# Mutations in a nanobody against 2-C-methyl-D-erythritol 4-phosphate cytidylyltransferase

A surface that mixes nonpolar side chains with charges of both signs is a difficult site: a binder must cover the former without stranding the latter away from water. The helices and loops considered here, on 2-C-methyl-D-erythritol 4-phosphate cytidylyltransferase from Thermodesulfobacteriota, posed this problem. All structures and binding effects are model predictions, and experiments might show otherwise.

Target: MGEYIPKQFLLLKEKPVLWHTLYAFQCSAAIDEILLVINPDWEQESNNIAKKFSKVKYVVFGGKTRQASVWAGLEAIEHTDIVLIHDGVRPFVSKNLIERVIKGVYKWEAVVPVLPVKETIKWVEGEIIKKTIPRHVLYSAQTPQGFKYLLLKEAYEEAQKQKRDFTDDASLLENRGTKVHVVSGESYNIKITTPEDLKWAQVILSCG

Starting nanobody: EVQLVESGGGLVQAGGSLRLSCVASGINVKYYLLAWYRQPPGNERDWVATIYLLQLLYADSVKGRFTVSRDNAKNTLYLQMNSLEPEDTATYYCWDFDNKIWGQGTLVTVSS

Structure prediction before any mutation:
Amino acid sequence: MGEYIPKQFLLLKEKPVLWHTLYAFQCSAAIDEILLVINPDWEQESNNIAKKFSKVKYVVFGGKTRQASVWAGLEAIEHTDIVLIHDGVRPFVSKNLIERVIKGVYKWEAVVPVLPVKETIKWVEGEIIKKTIPRHVLYSAQTPQGFKYLLLKEAYEEAQKQKRDFTDDASLLENRGTKVHVVSGESYNIKITTPEDLKWAQVILSCG
Amino acid sequence: EVQLVESGGGLVQAGGSLRLSCVASGINVKYYLLAWYRQPPGNERDWVATIYLLQLLYADSVKGRFTVSRDNAKNTLYLQMNSLEPEDTATYYCWDFDNKIWGQGTLVTVSS
Repeated sequence: MGEYIPKQFLLLKEKPVLWHTLYAFQCSAAIDEILLVINPDWEQESNNIAKKFSKVKYVVFGGKTRQASVWAGLEAIEHTDIVLIHDGVRPFVSKNLIERVIKGVYKWEAVVPVLPVKETIKWVEGEIIKKTIPRHVLYSAQTPQGFKYLLLKEAYEEAQKQKRDFTDDASLLENRGTKVHVVSGESYNIKITTPEDLKWAQVILSCG
Repeated sequence: EVQLVESGGGLVQAGGSLRLSCVASGINVKYYLLAWYRQPPGNERDWVATIYLLQLLYADSVKGRFTVSRDNAKNTLYLQMNSLEPEDTATYYCWDFDNKIWGQGTLVTVSS
């Protein structure tokens, strides 16, 4: 049996995960407006959360893929200089991380927060290890990913015409040869995707 | 205007059962984060159970004995209380986390 409720609605200390994510951006002085991209099947639930936050100015329907959903959001924006793209299930994004990303965008126009990979990474085909990947050059990407709006929008327009799918926003720019800079991410800025992540999330809230 | 009205309380023997109701107006119970609390005589209000979408949470003291549910057509939240014990004696309240509204409460007395 698959999941009956999307992860952003799972309760975390008496508030949905999405509430915590929106709260982090609402409270950051560096954020002017929030655009929330939602699944139409959960419109009322999403709107009930979103209406509690004055910076949420737009709620738009996403598509069948992450890339289509981000495009729907970018299309709905009338004018902005900088856009941050953030996973709704990363509730512990810090004020400092948001500011670090924004400062990075002013300097380099495209910025991704990263953490060094701590585990040995194996290339596996079938049931056989093919090789160990050198981890000193490997980093895991987080969100918010920051971009000059026009730079990202142009990359998305090109990807739509070519019908190409990418795993994150930075990879669209990388495909065009655009340099994407990194900033330090944060270990507590976890993405909630499993029941174990939710247990971790409750511990994080307890440490304040 | 949001209102929550509890009913179904009464006197019951230990080991018995009761079903409490909380009729809501001004909100849709299907989408709102709602809970049951109880206030034993002379004590603070204690959390009993929470319902949100498909998520049901219970205090350890009532797990396996109490069940929270809702009827969306009647806009009503329920608390089924089984295997009642004298320590379950309390005024029971429903609570809306979003609007921060309590109902007026319904008294449950469990006699030994």

Residues are numbered sequentially along each chain, not by an antibody scheme. Every mutation was made in the nanobody, on the best design so far, and judged against it. The starting nanobody had no reliable modelled position on the target.

## Leu57Gln

Leu57Gln, in CDR2, was predicted to be harmful. It replaced a nonpolar side chain with a polar amide, but neither version docked reliably, so contacts could not explain the result.

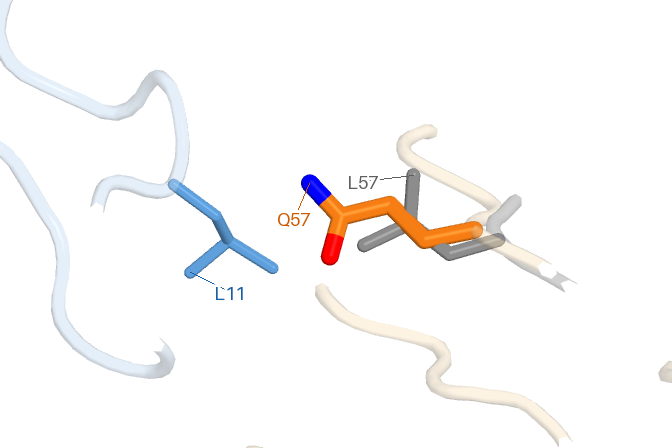
Leu57Gln is shown near target Leu11, with the old side chain gray, the new one orange and target residues blue. These views use one predicted model apiece and draw its polar contacts as dashes; the text goes by what most predictions agree on, which may be fewer bonds.

## Leu33Phe/Leu53Met/Asp98Tyr

Leu33Phe/Leu53Met/Asp98Tyr was also predicted to be harmful. It added aromatic rings to CDR1 and CDR3 and a flexible side chain to CDR2. The pose stayed uncertain, and no single mutation could be blamed.

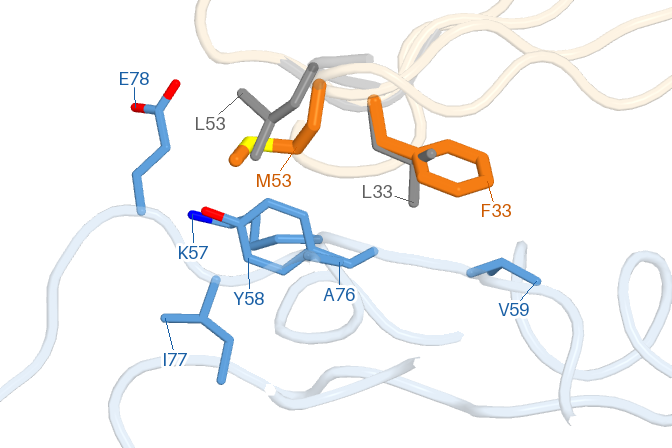
Leu53Met and Leu33Phe are shown with target Lys57, Tyr58, Val59 and Ala76 to Glu78, the old binder laid onto the new pose.

## Tyr31Asp/Leu53Met

The model predicted Tyr31Asp/Leu53Met to be harmful. Exchanging a CDR1 ring for a carboxylate, again alongside Met53, produced no dependable interface to interpret.

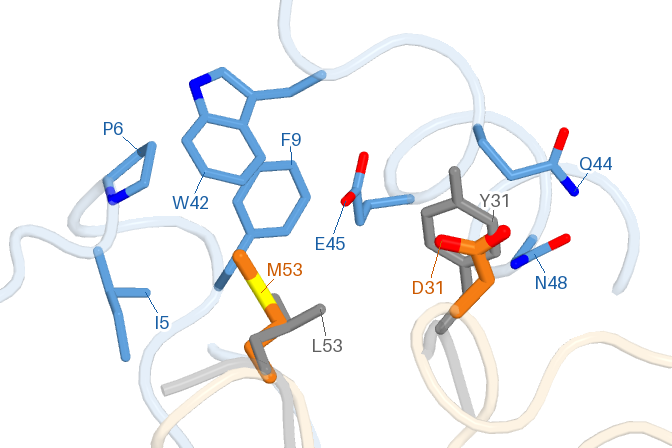
Leu53Met and Tyr31Asp are shown with target Ile5, Pro6, Phe9, Trp42, Gln44, Glu45 and Asn48.

## Leu53Val

On its own, Leu53Val was predicted to be harmful. Valine is shorter and branches closer to the backbone, but without a settled pose the cause was unclear. The starting sequence remained the best design so far.

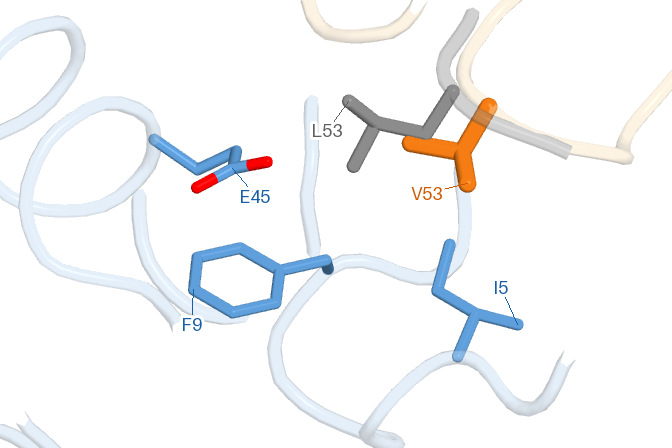
Leu53Val is shown with target Ile5, Phe9 and Glu45.

## Leu33Ile/Leu54Arg

Leu33Ile/Leu54Arg was predicted to be helpful, and both mutations were kept. A credible pose appeared, with Ile33 in CDR1 resting against target Leu11 and Pro16. In CDR2, Arg54 lay along target Glu3 and Ile5 and formed a salt bridge with Glu3. Arginine plausibly suited this spot because its long stem can cover nonpolar atoms while its tip meets an acid, although its share of the gain was not isolated.

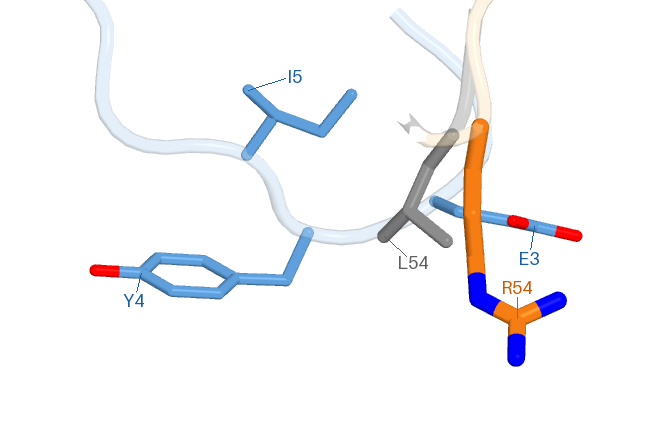
Leu54Arg is shown with target Glu3, Tyr4 and Ile5.

## Tyr32Asn/Arg54Leu

Tyr32Asn/Arg54Leu was predicted to be very harmful, and the defined pose disappeared. Tyr32 in CDR1 had hydrogen-bonded to target Asn48 and Lys51, while Arg54 had paired with target Glu3. Asparagine has less reach than tyrosine and leucine has no charge, so either could have contributed.

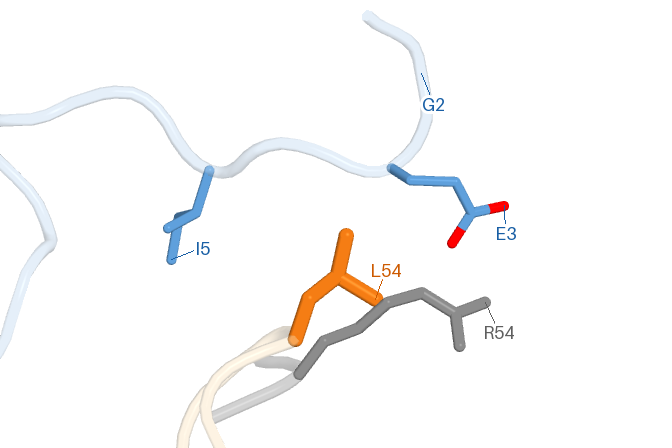
Arg54Leu is shown with target Gly2, Glu3 and Ile5.

## Leu53Trp/Phe97Ile

A very harmful effect was predicted for Leu53Trp/Phe97Ile. Leu53 had sat against target Phe9 and Glu45, and Phe97 in CDR3 against target Glu14, but the variant could not be placed reliably. Tryptophan may have crowded the first site, or isoleucine may have covered too little of the second.

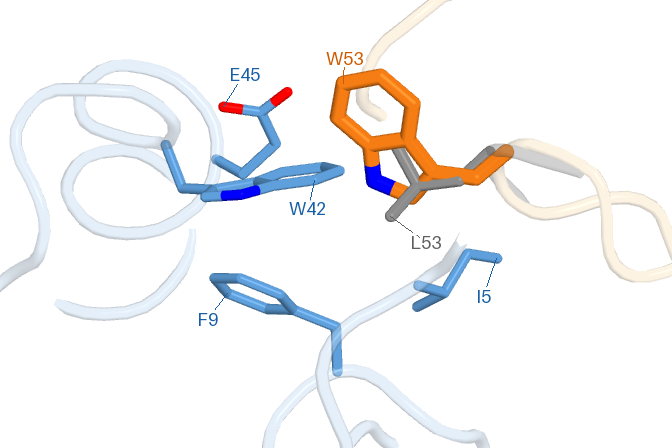
Leu53Trp is shown with target Ile5, Phe9, Trp42 and Glu45.

## Tyr32Glu

Tyr32Glu was predicted to be helpful and was carried forward. The tyrosine's hydrogen bonds to target Asn48 and Lys51 were lost, and glutamate made no persistent contact in their place, so direct contacts did not explain the gain. General attraction to the target's nearby lysines was one possibility.

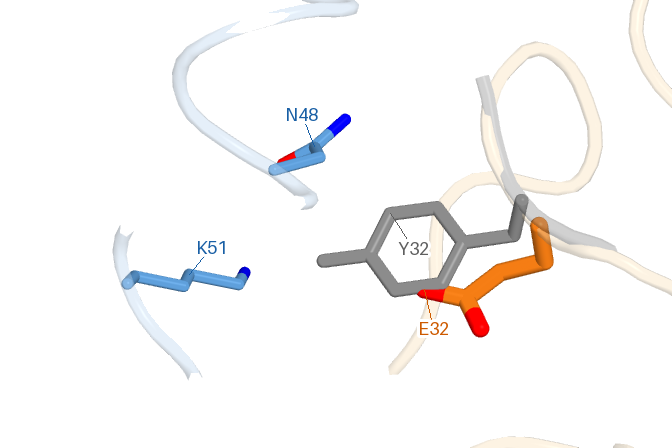
Tyr32Glu is shown with target Asn48 and Lys51.

## Tyr31His/Glu32Asn/Arg54Asn

Tyr31His/Glu32Asn/Arg54Asn was predicted to be strongly harmful, leaving no trustworthy pose. Tyr31 had lain against target Gln44, Glu45 and Asn48. Arg54 had made both the Glu3 salt bridge and a hydrogen bond to the backbone of target Tyr4. A short, neutral asparagine was unlikely to replace both, but the simultaneous CDR1 mutations confounded this reading.

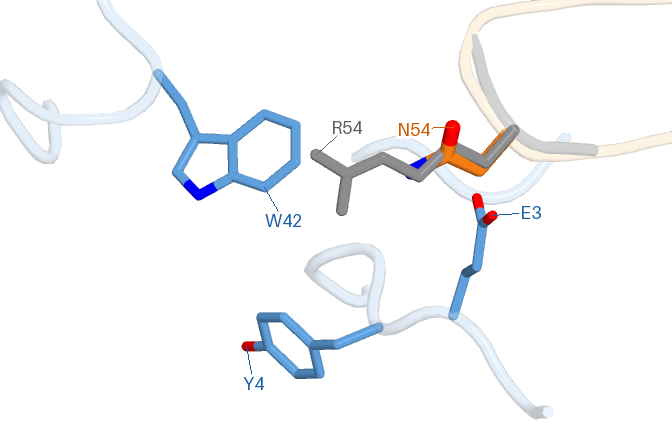
Arg54Asn is shown with target Glu3, Tyr4 and Trp42, the variant laid onto the earlier design's pose.

## Ile33Leu/Asp98Ser

For Ile33Leu/Asp98Ser, the prediction was again very harmful. Ile33 had touched target Leu11 and Pro16, and Asp98 in CDR3 had formed salt bridges with target Lys15 and Lys52. The docking became uncertain, perhaps because removing this charge and reshaping residue 33 together cost too much in this background.

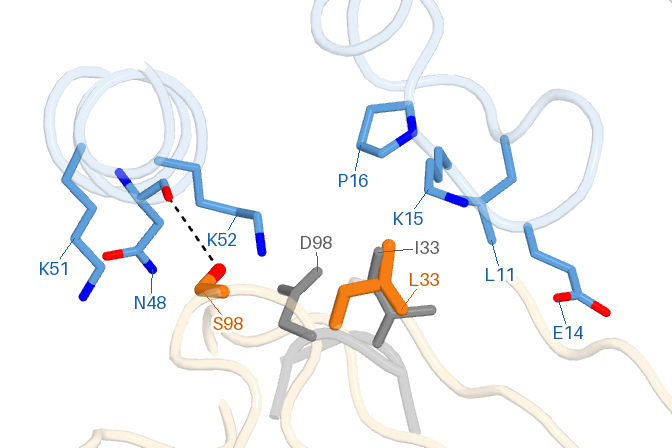
Ile33Leu and Asp98Ser are shown with target Leu11, Glu14, Lys15, Pro16, Asn48, Lys51 and Lys52.

## Tyr52Phe/Leu53Trp

Tyr52Phe/Leu53Trp was predicted to be highly harmful and gave no reliable pose. In CDR2, Tyr52 had contacted target Phe9, Leu11 and Pro16, with Leu53 against target Ile5, Phe9 and Glu45. This second setback involving Trp53 suggested limited room there, although tryptophan was never tested alone.

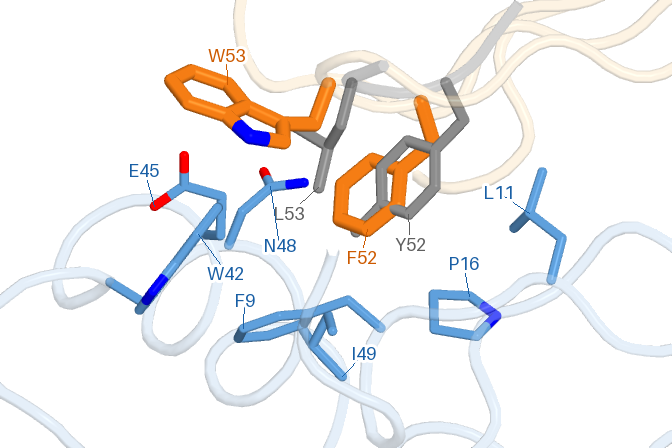
Tyr52Phe and Leu53Trp are shown with target Phe9, Leu11, Pro16, Trp42, Glu45, Asn48 and Ile49.

## Tyr52Phe/Asp98Ser

Tyr52Phe/Asp98Ser was predicted to be helpful and became the best design so far. Phe52 retained the contacts with target Phe9, Leu11 and Pro16 and added Glu45 and Ile49. Losing the hydroxyl may have let the ring settle into this largely nonpolar patch. Ser98 gave up both salt bridges and lay against target Asn48.

Elsewhere, Glu32 gained a hydrogen bond to target Asn48, framework Trp47 reached target Glu14, and Leu53 reached target Trp42. Ile33 lost contact with target Leu11, as did Phe97 with target Glu14. Both mutations had appeared in unfavorable pairs, so their effects seemed to depend on their partners.

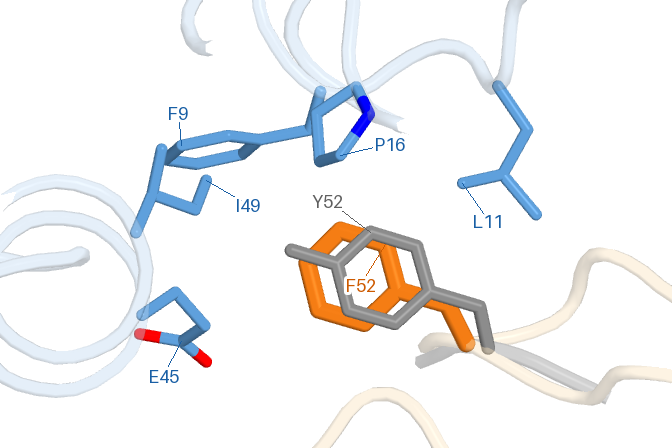
Tyr52Phe is shown with target Phe9, Leu11, Pro16, Glu45 and Ile49.

## Glu32Asn/Ile33Leu/Arg54Asn

The model predicted Glu32Asn/Ile33Leu/Arg54Asn to be very harmful, and the pose was no longer defined. Glu32 had hydrogen-bonded to target Asn48, and Ile33 had touched target Pro16. Arg54 had covered target Gly2, Glu3 and Ile5 and hydrogen-bonded to the backbone of Gly2 and Tyr4. With no salt bridge present, arginine's reach and hydrogen bonding may have mattered as much as its charge, though Asn32 was again a confounder.

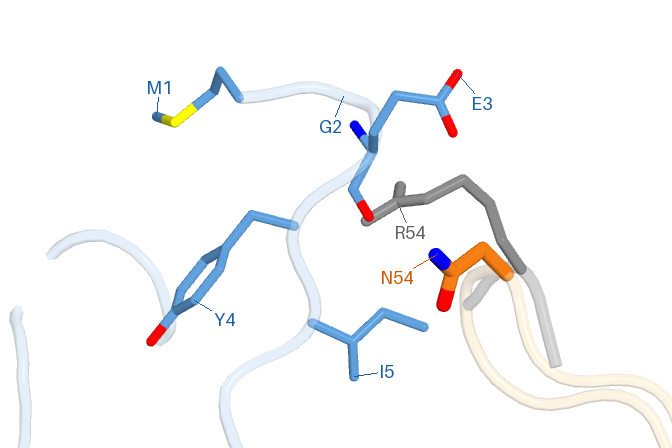
Arg54Asn is shown with target Met1 through Ile5, the variant laid onto the earlier design's pose.

## Tyr31His/Ile33Leu/Lys100Glu

Tyr31His/Ile33Leu/Lys100Glu was predicted to be helpful, and all three mutations were retained. His31 preserved the tyrosine's contacts with target Gln44 and Glu45 and its backbone hydrogen bond to Asn48, while adding a hydrogen bond to Glu45. Leu33 touched target Pro16, as isoleucine had. In CDR3, Lys100 had only grazed target Lys52, whereas Glu100 formed a salt bridge with it.

Leu57 also gained contact with target Glu14, and Phe97 gained contact with target Pro16 and a backbone hydrogen bond to target Lys52. Turning a like-charge pair into an attractive one probably contributed, but no mutation was isolated. His31 and Leu33, both seen in earlier setbacks, were at least tolerated here.

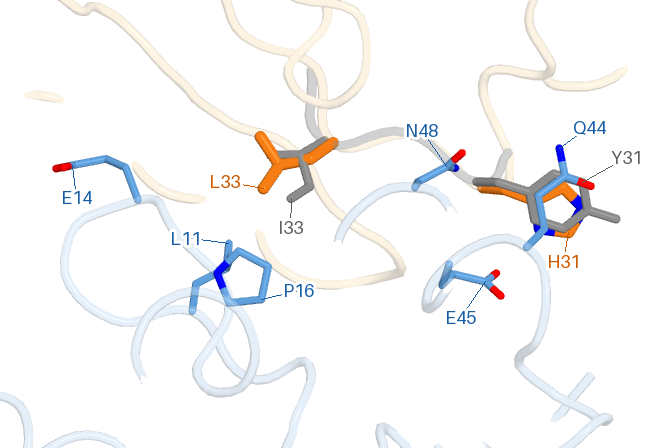
Tyr31His and Ile33Leu are shown with target Leu11, Glu14, Pro16, Gln44, Glu45 and Asn48.

## Leu33Val/Arg54Trp/Phe97Arg

Leu33Val/Arg54Trp/Phe97Arg was predicted to be severely harmful, with no dependable pose. Leu33 had contacted target Pro16, Arg54 target Glu3 and Ile5, and Phe97 target Lys15, Pro16, Trp19 and Lys52. Arg97 would put a positive charge near two lysines in place of a well-packed ring. That was a plausible cause, as were the smaller Val33 and the loss of Arg54.

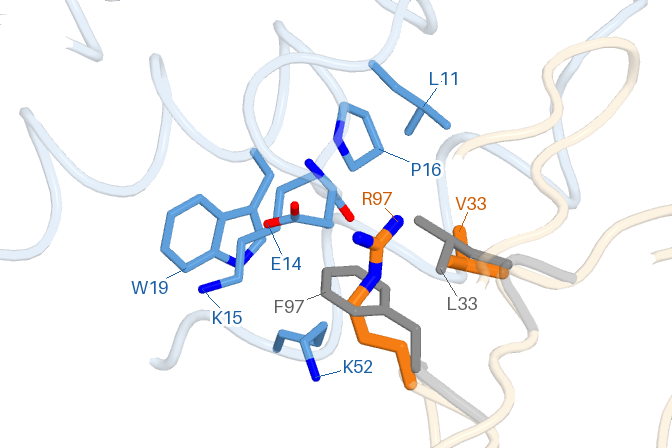
Phe97Arg and Leu33Val are shown with target Leu11, Glu14, Lys15, Pro16, Trp19 and Lys52, the variant laid onto the earlier design's pose.

## The best design and what the target favors

The best design overall carried Tyr31His/Tyr32Glu/Tyr52Phe/Leu54Arg/Asp98Ser/Lys100Glu, with residue 33 back at its original leucine. It was predicted to be far better than the start, and its interface was modelled with confidence.

Final nanobody: EVQLVESGGGLVQAGGSLRLSCVASGINVKHELLAWYRQPPGNERDWVATIFLRQLLYADSVKGRFTVSRDNAKNTLYLQMNSLEPEDTATYYCWDFSNEIWGQGTLVTVSS

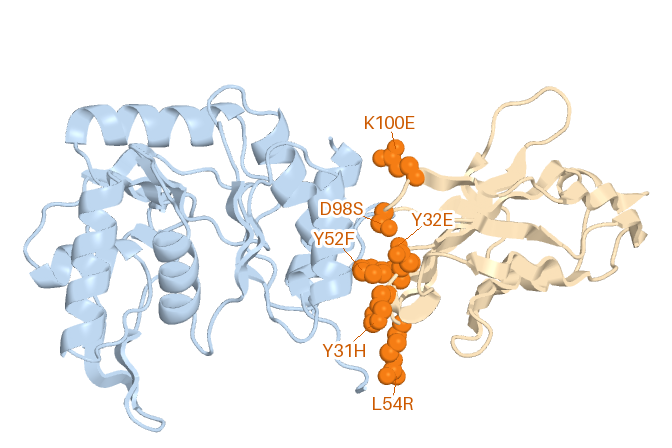
The final complex is shown with the target pale blue, the binder pale orange and side chains that differ from the start as orange spheres.

The predictions favor a nonpolar center over target Phe9, Leu11 and Pro16, supplied by the binder's Phe52, Leu53, Leu57 and leucine or isoleucine at 33. Phe97 extends this cover to target Trp19 and the neighboring lysines. The binder's Gln55, never varied, hydrogen-bonds to the backbone of target Phe9 and Leu11.

Around this center, the predictions favor polar groups matched to their surroundings. On the binder, these are a long, basic Arg54 along the target's N-terminus, His31 by target Glu45, Glu32 and a small Ser98 by target Asn48, Asn99 by target Lys51, and an acidic Glu100 opposite target Lys52.

They disfavor glutamine at binder position 57, asparagine at 32, and the replacements tried for Leu53, Arg54 and Phe97. Only Leu57Gln, Leu53Val and Tyr32Glu were tested alone, so the other preferences are inferences from combinations and modelled contacts.